# Design review: a nanobody against the thioesterase YigI

The target is the medium/long-chain acyl-CoA thioesterase YigI from Actinomycetes: MFTIEEGRAVLQAQPFSRLLGTELTEVDADERAVTLQLDLRDELRQQHGFLHGGVIAYLADNALTFAGGLVLGPSVLTGSVNLDYLRPVSAGPVRARATVVEVAGRTAICAVQVSSADDVCAVAQGRVRLVG

The starting nanobody is: DVQLVESGGGLVQAGGSLGLSCAASGTLSSINTMGWYRQAPGKQREMVATSDSRGTTNYADSAKGRFTISRDNAKNTVYLQMNSLKPEDTAVYYCNYIDLRGTPLGYVYWGQGTQVTVSS

Co-folded model of the target and the binder:
């Protein structure tokens, strides 16, 4: 397992996460959950002013990888992400809470809810696998 | 395993300067991030500056313009030059090493910390 301090150090080592301003706000070992958060900036908006769907996808992808890493350890890769966009996001902060659904051998299946102002704006499920 | 040895902490008056260094040894990765974090009493540990093996540096807003991170890849050593120190910079400063080889997460290592105290 990793601590929130270790997770924050990992996040700071990711250039794309630094670019986006992503923060790790929760590591809950008992619930096997992590939460990533970011604020909106003009650079993250699409041409109609909503948060770009690619940023939502990044946030879900990274959150599920952290959740898988919480239960499998840091030597993991994301194997798949399936994301459903439910509503547009116009204001931050945006939170992605990933939880571990099940562990089978070297694989963790994780679910993510992406929300803004407590409204769920996207959901995802992904597979994280141990390598090495 | 990675071992980190910090040095250079101490007591300094406000407006002064201090240099920190951290040498990494053990099973090192060619793809890594080294950096400095600090923790004041009652506060969470926060990033001060990082330098990755590709040469990219990153600074906390509180450090920009006053602190400079540099590294010597041949010695696996990272340095933090701290200028124009303020009492708010008082903290335990921790060296950080992240082995990034092969995964999007990484193995995280911390030094024991070195105390920096800035008196007014």
């Amino acid at each position: 397992m990793f601590t929130i301090e270790e997770g924050r150090a990992v996040l700071q080592a990711q250039p794309f996460s630094r670019l986006l301003g992503t923060e790790l706000t929760e590591v809950d070992a008992d619930e096997r959950a992590v939460t990533l958060q970011l604020d909106l900036r003009d650079e993250l908006r699409q041409q109609h002013g909503f948060l770009h769907g690619g940023v939502i996808a990044y946030l879900a992808d990274n959150a599920l990888t952290f959740a898988g890493g919480l239960v499998l350890g840091p030597s993991v890769l994301t194997g798949s992400v399936n994301l459903d966009y439910l509503r547009p996001v116009s204001a931050g902060p945006v939170r992605a809470r990933a939880t571990v659904v099940e562990v089978a051998g070297r694989t963790a299946i994780c679910a993510v809810q992406v929300s803004s102002a407590d409204d769920v704006c996207a959901v995802a499920q992904g597979r994280v696998r141990l390598v090495g | 395993d990675v071992q980190l040895v910090e040095s250079g902490g101490g007591l300094v008056q406000a407006g002064g300067s201090l240099g920190l260094s951290c040498a990494a040894s053990g099973t090192l990765s060619s793809i890594n991030t080294m950096g400095w974090y600090r923790q004041a009493p009652g506060k969470q540990r926060e990033m001060v500056a990082t330098s990755d093996s590709r040469g990219t540096t990153n600074y906390a807003d509180s450090a920009k313009g006053r602190f400079t991170i540099s590294r010597d890849n041949a010695k696996n050593t990272v340095y933090l030059q701290m200028n124009s120190l303020k009492p708010e910079d008082t903290a335990v400063y921790y060296c950080n090493y992240i082995d990034l080889r092969g995964t999007p997460l990484g193995y995280v290592y911390w030094g024991q910390g070195t105390q920096v105290t800035v008196s007014s």

The site has two parts. A helical face of the target, including Ala9, Gln12, Ala13 and Arg18, meets the nanobody's framework and CDRs. Beside it, the tip of CDR3 follows the target's loop and strand from Pro74 to Leu77 and sets binder Leu105 in a largely hydrophobic patch around target Phe66.

Numbering is sequential along each chain, and all mutations are in the binder. Each variant is made from the incumbent, the best design so far, and compared with it. All structures and binding effects are computed, and none has been tested experimentally.

## The CDR3 loop and the helical face

The first variant is Thr103Gln + Pro104His + Gly106Leu. Thr103 hydrogen-bonds to the backbone of target Pro74 and rests on Ser75, Pro104 bonds through its backbone to target Gln14 and lies against Leu77, and Gly106 grazes target Val10 and Pro74. Predicted affinity falls sharply. No reliable binding mode emerges, and the loss cannot be assigned to one mutation.

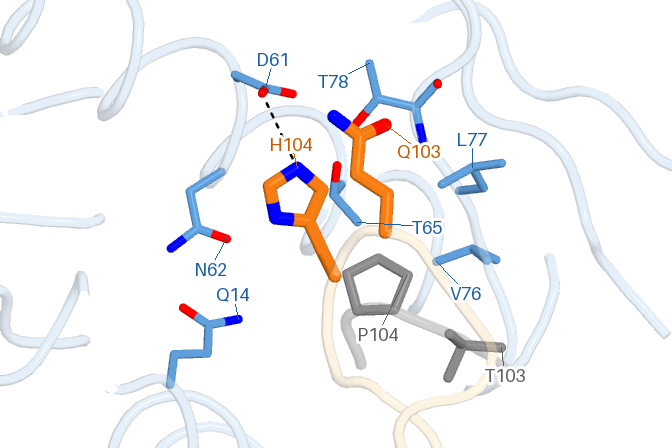
Pro104His and Thr103Gln are shown near target Gln14, Val76 and Leu77, with old side chains gray, new ones orange and target residues blue. The close-ups each come from a single predicted structure, whose polar contacts are dashed; the discussion ignores those that don't recur across predictions.

Ile98Val trims a CDR3 residue that sits against target Ala9. The variant outperforms in silico and becomes the incumbent. Val98 meets both Ala9 and Ala13, while binder Met47 gains contact with target Gln12, and binder Trp110 with target Glu5 and Glu6. The smaller side chain probably lets the nanobody settle closer to the helix, whose alanines offer a flat surface.

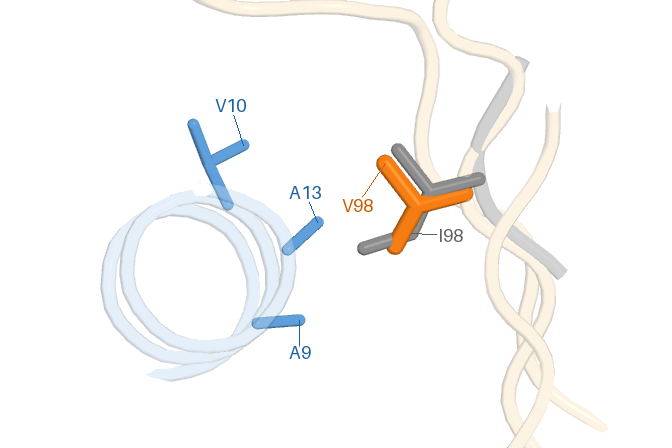
Ile98Val is shown with target Ala9, Val10 and Ala13.

Asn58Met + Gly102Asn + Tyr107Gly + Val108Ala spans both parts of the site. Asn58 contacts target Arg18, Gly102 brushes target Leu77, and Val108 meets target Glu6, while Tyr107 lies on target Pro74 and hydrogen-bonds to Ser75. The combination is predicted to destabilize the complex severely. Its placement is uncertain, though stripping packing surface from positions 107 and 108 may contribute.

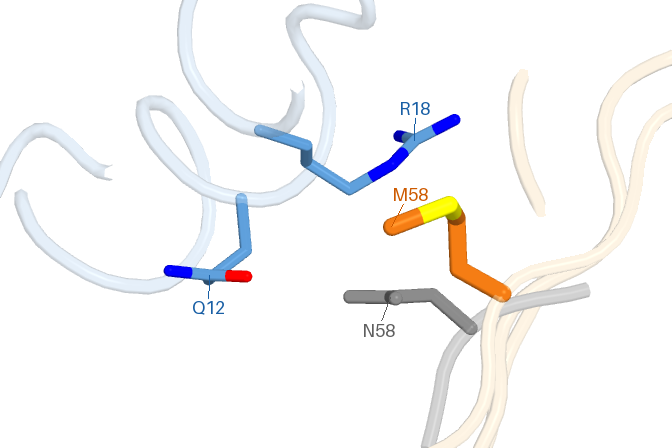
Asn58Met appears beside target Gln12 and Arg18.

Ser30Arg changes a CDR1 residue with no lasting target contact. Predicted affinity is essentially unchanged, and the mutation is not kept. Arginine finds no steady partner either, which suggests that the position lies outside the interface.

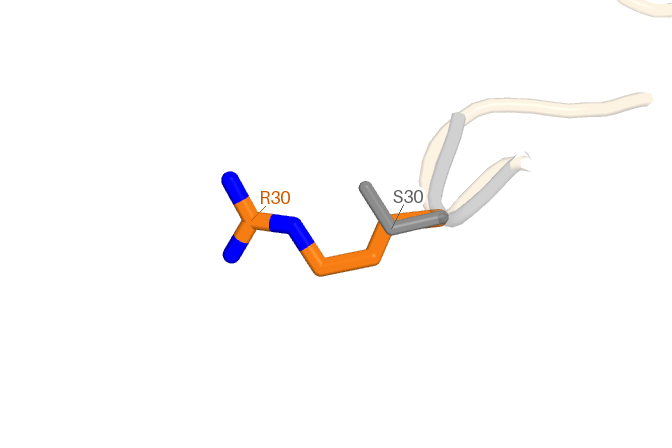
Ser30Arg is shown with no target residue near enough to draw.

Thr33Phe + Thr103Phe + Pro104Tyr + Tyr107Trp introduces large aromatics. Thr33 rests on target Ala13, Thr103 and Tyr107 engage target Pro74 and Ser75, and Pro104 contacts target Gln14 and Thr65. The variant underperforms badly in silico and has no dependable docking. Crowding at already close contacts is a plausible cause.

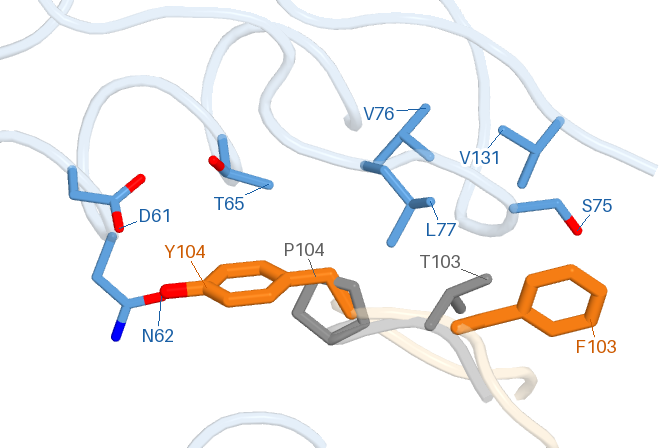
Pro104Tyr and Thr103Phe are drawn near target Thr65, Ser75 and Leu77.

Thr103Asp alone replaces the threonine that bonds to the target's Pro74 backbone and touches Ser75. Predicted affinity falls steeply, and the binding mode is unresolved. Charged aspartate cannot donate a hydrogen bond to a backbone carbonyl as threonine can, and its charge may be costly to bury.

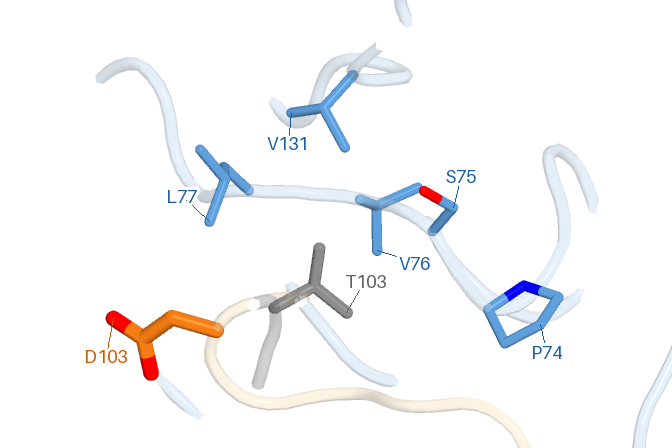
Thr103Asp is shown along target Pro74 to Leu77.

In Thr33Ile + Asn96Arg + Leu100Ser, the original Thr33 sits against target Ala13, while Asn96 and Leu100 skim target Ala9 and Ala13, respectively. Strong destabilization of the complex is predicted, with no trustworthy new contacts. A long, charged arginine may fit poorly against these alanines, but its effect is not isolated.

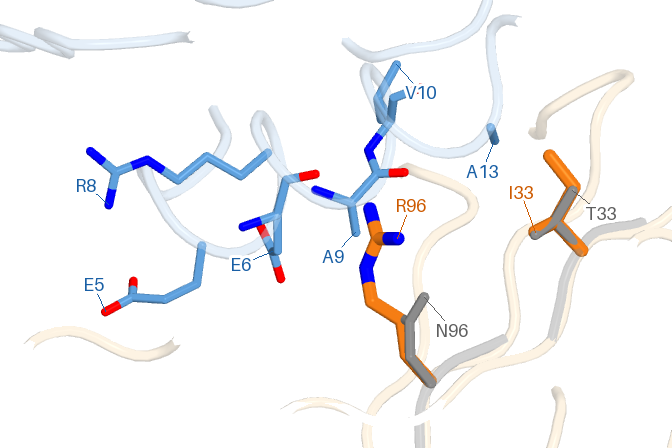
Thr33Ile and Asn96Arg are overlaid on the earlier pose near target Glu6, Ala9 and Ala13.

## Around target Pro74 and Ser75

Asn58Leu + Leu100Ile + Gly106Asp + Tyr107Ile alters Asn58 at target Arg18 and Tyr107 at target Pro74 and Ser75. Leu100 and Gly106 make only glancing contact with target Ala13 and Pro74, respectively. In silico, the variant underperforms by a wide margin. Without a credible bound structure, contacts cannot explain why.

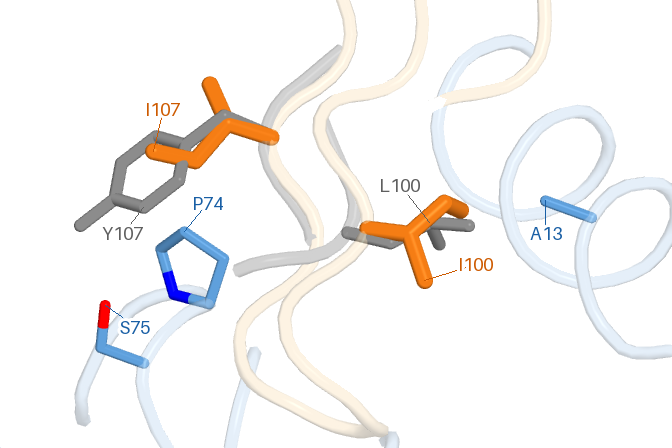
Leu100Ile and Tyr107Ile are overlaid on the earlier pose beside target Ala13, Pro74 and Ser75.

Gly106Arg puts a long side chain where glycine just reaches target Pro74. This single mutation is predicted to destabilize the complex greatly, leaving no well-defined arrangement. The loop may need glycine's small size or unusual backbone freedom, which would also fit the earlier variants carrying leucine or aspartate here.

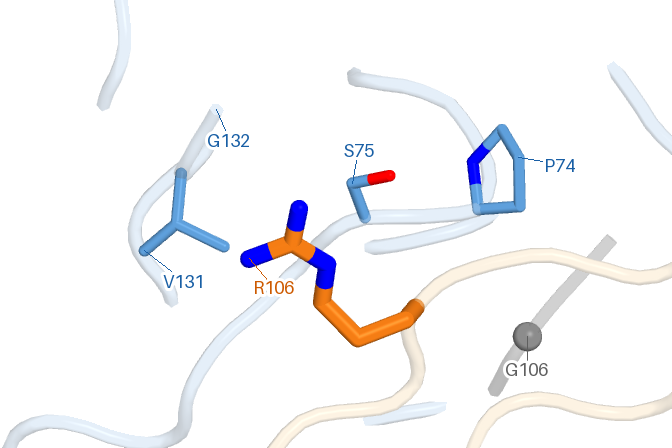
Gly106Arg is drawn with target Pro74, Ser75, Val131 and Gly132.

Tyr107Phe removes the hydroxyl from a residue that covers target Pro74 and hydrogen-bonds to Ser75. Predicted affinity holds about level, and the incumbent stays. Phe107 keeps the Pro74 contact without the hydrogen bond, while binder Arg45 and Trp110 lose touch with target Glu5 and Glu6, respectively. The bond to Ser75 appears to be worth little.

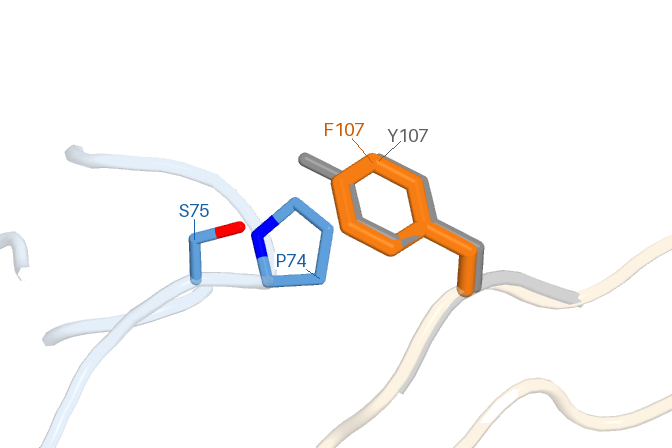
Tyr107Phe appears next to target Pro74 and Ser75.

Asn58Tyr + Asn96Phe + Leu100Tyr + Tyr107Leu enlarges the residues that meet target Arg18 and graze Ala9 and Ala13, and removes the ring at target Pro74 and Ser75. Predicted affinity falls far below the incumbent's. The docking is unreliable, but added bulk along the helical face could hold the partners apart.

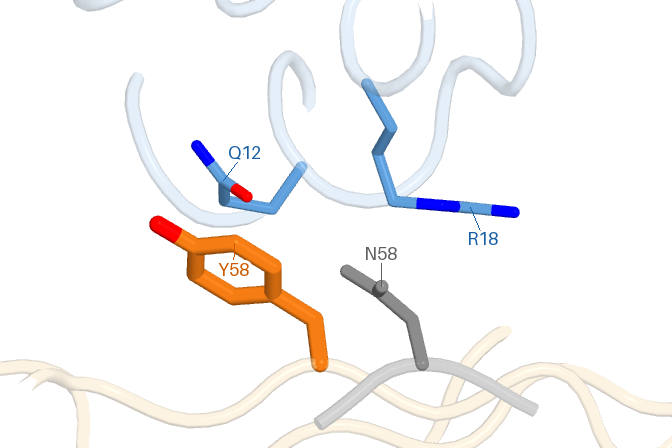
Asn58Tyr is shown with target Gln12 and Arg18.

Thr103Pro again changes the binder's link to target Pro74 and Ser75. The variant underperforms heavily in silico. Pro103 makes no hydrogen bond and only brushes target Pro74, Val76, Leu77 and Val131. As with aspartate, threonine's hydroxyl and fit are probably missed, and proline may also distort the loop.

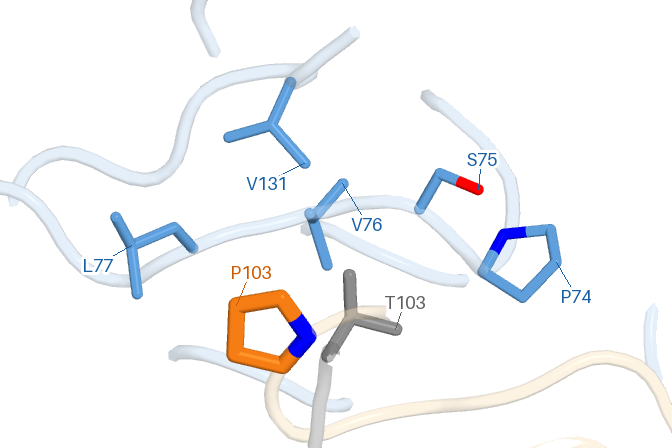
Thr103Pro is drawn beside target Pro74 to Leu77 and Val131.

## The hydrophobic patch and the adjoining strand

Asp52Gly + Val98Leu + Leu105Gln + Tyr107Pro includes the leucine nestled among target Val10, Thr65, Phe66, Pro74 and Val76. Asp52 grazes target Arg18, Val98 covers target Ala9 and Ala13, and Tyr107 engages target Pro74 and Ser75. The set is predicted to destabilize the complex markedly, and no clear binding mode remains. Polar glutamine in a nonpolar patch is one of several possible causes.

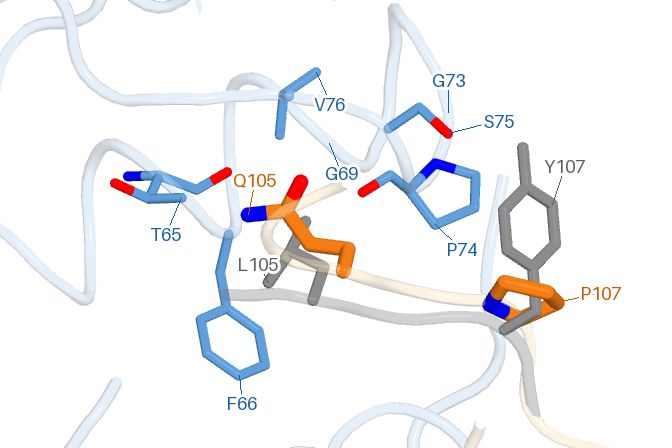
Leu105Gln and Tyr107Pro are overlaid on the earlier pose near target Thr65, Phe66 and Pro74.

Leu100Asn + Gly102Phe + Leu105Ile + Gly106Ser changes the same leucine, along with residues lightly touching target Ala13, Leu77 and Pro74. A large fall in predicted affinity follows, with the nanobody's position uncertain. Losing Gly106 could be enough, so this says little about isoleucine at 105.

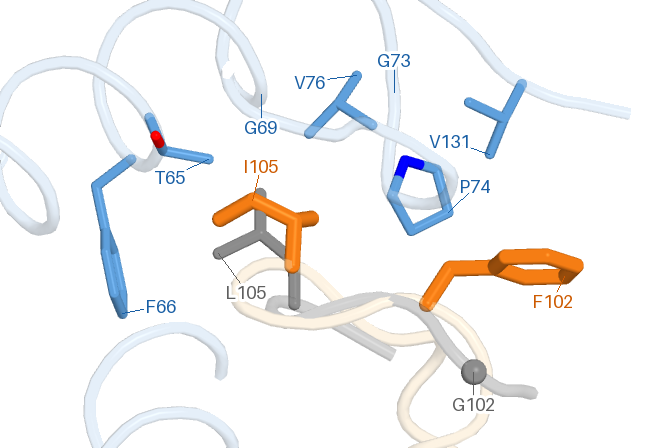
Leu105Ile and Gly102Phe appear with target Phe66, Pro74, Val76 and Val131.

Pro104Asp replaces a proline that leans on target Thr65 and bonds through its backbone to Gln14. The mutation is predicted to stabilize the complex and is carried forward. Asp104 keeps the Gln14 bond, pairs backbone to backbone with target Val76, rests on Leu77, and hydrogen-bonds to both the backbone and side chain of Thr78. Unlike proline, aspartate has a backbone NH, which probably allows pairing with the strand while the carboxylate reaches Thr78.

Nearby contacts shift. Binder Gly106 gains a backbone bond with target Pro74 as binder Thr103 loses its own bond there, and binder Tyr107 trades its bond to target Ser75 for packing. Binder Val108 reaches target Ala9, and binder Trp110 leaves target Glu6.

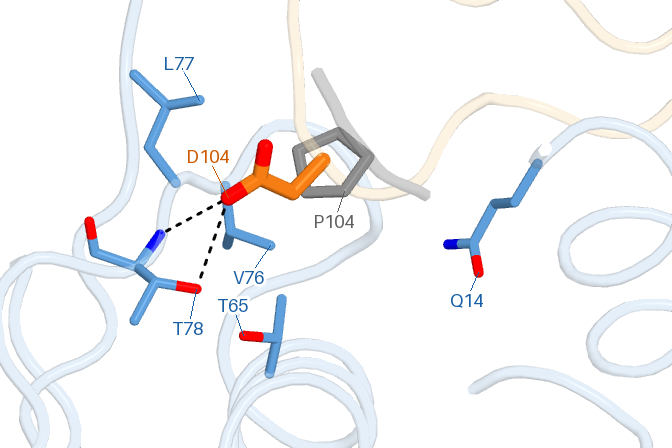
Pro104Asp is shown with target Gln14, Thr65, Val76, Leu77 and Thr78.

Next comes Met34Arg + Arg101Phe + Gly102Arg + Tyr107Glu. Met34 and Arg101 have no persistent target contact, Gly102 skims target Leu77, and Tyr107 lies on target Pro74 and Ser75. Predicted affinity rises, making this the incumbent. Arg34 and Phe101 find no steady partner, Arg102 brushes target Leu77 and Val131, and Glu107 stays against Pro74.

Binder Thr103 now bonds to the backbones of target Pro74 and Val76, while binder Asn58 loses a bond to target Gln12 and binder Leu105 loses contact with Pro74. The gain may come from a reseated loop, but no single mutation can be credited.

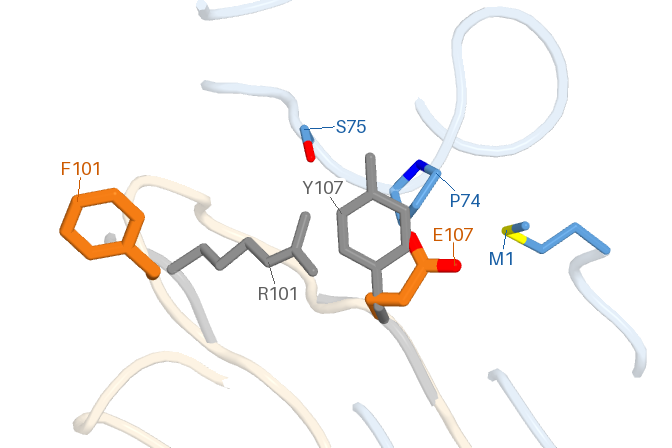
Tyr107Glu and Arg101Phe are drawn with target Met1, Pro74 and Ser75.

In Ile31Phe + Arg54Asp + Leu105Phe, the original Ile31 has no steady contact, Arg54 sits near the like-charged target Arg18, and Leu105 touches target Val10, Thr65, Phe66 and Val76. The variant outperforms the incumbent in silico and replaces it. Phe105 keeps Val10 and Phe66 and exchanges the others for target Phe2 and Pro74. Phe31 and Asp54 make no lasting contact.

Binder Asp52 gains a salt bridge with target Arg18 and binder Thr50 meets target Gln12, although binder Asp104 loses its bonds to target Gln14 and the Thr78 side chain. Relief of charge repulsion and aromatic packing are both plausible reasons, and this variant does not separate them.

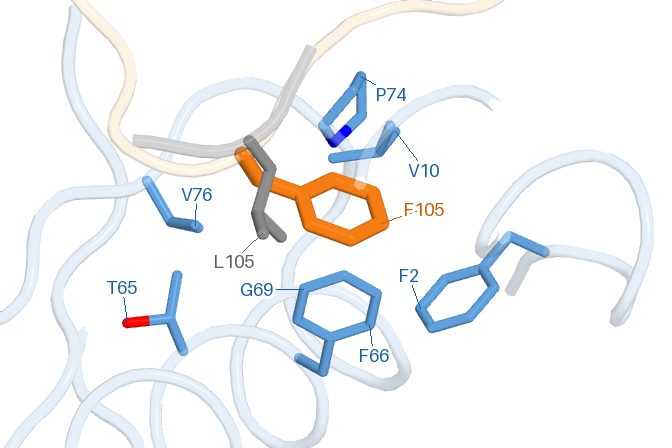
Leu105Phe is shown among target Phe2, Val10, Phe66 and Pro74.

## The whole interface

The best design carries Ile31Phe + Met34Arg + Arg54Asp + Ile98Val + Arg101Phe + Gly102Arg + Pro104Asp + Leu105Phe + Tyr107Glu. It far outperforms the start in silico, and its interface is modeled with confidence.

Its sequence is: DVQLVESGGGLVQAGGSLGLSCAASGTLSSFNTRGWYRQAPGKQREMVATSDSDGTTNYADSAKGRFTISRDNAKNTVYLQMNSLKPEDTAVYYCNYVDLFRTDFGEVYWGQGTQVTVSS

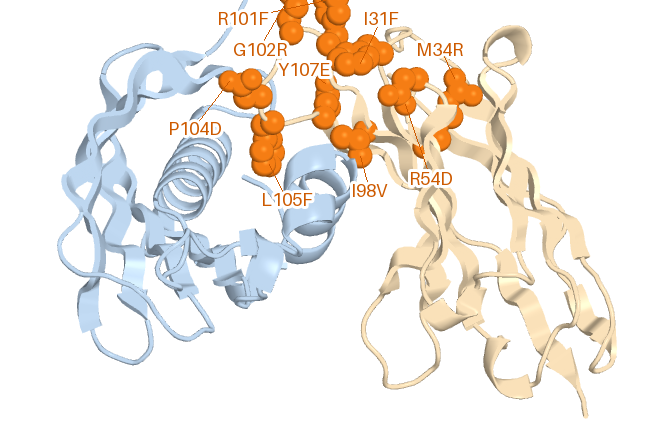
The final complex is shown with the target pale blue, the binder pale orange and side chains that differ from the start as orange spheres.

The predictions favor a CDR3 tip that hydrogen-bonds along the target backbone from Pro74 to Thr78. In the binder, that means threonine at 103, aspartate at 104, a large hydrophobic residue such as phenylalanine at 105, and glycine at 106. Position 107 keeps contact with target Pro74 but need not be aromatic.

On the helical face, they favor compact binder side chains, notably Val98, against target Ala9 and Ala13, supported by framework Tyr37 and Trp110. Near target Arg18, the preferred arrangement has binder Asp52 and Asn58, with no positive charge at 54.

The clearest changes to avoid are aspartate or proline at binder position 103 and arginine at 106. With evidence only from combined mutations, the predictions also disfavor other side chains at 106, a polar residue at 105, and added bulk against the target's helical alanines.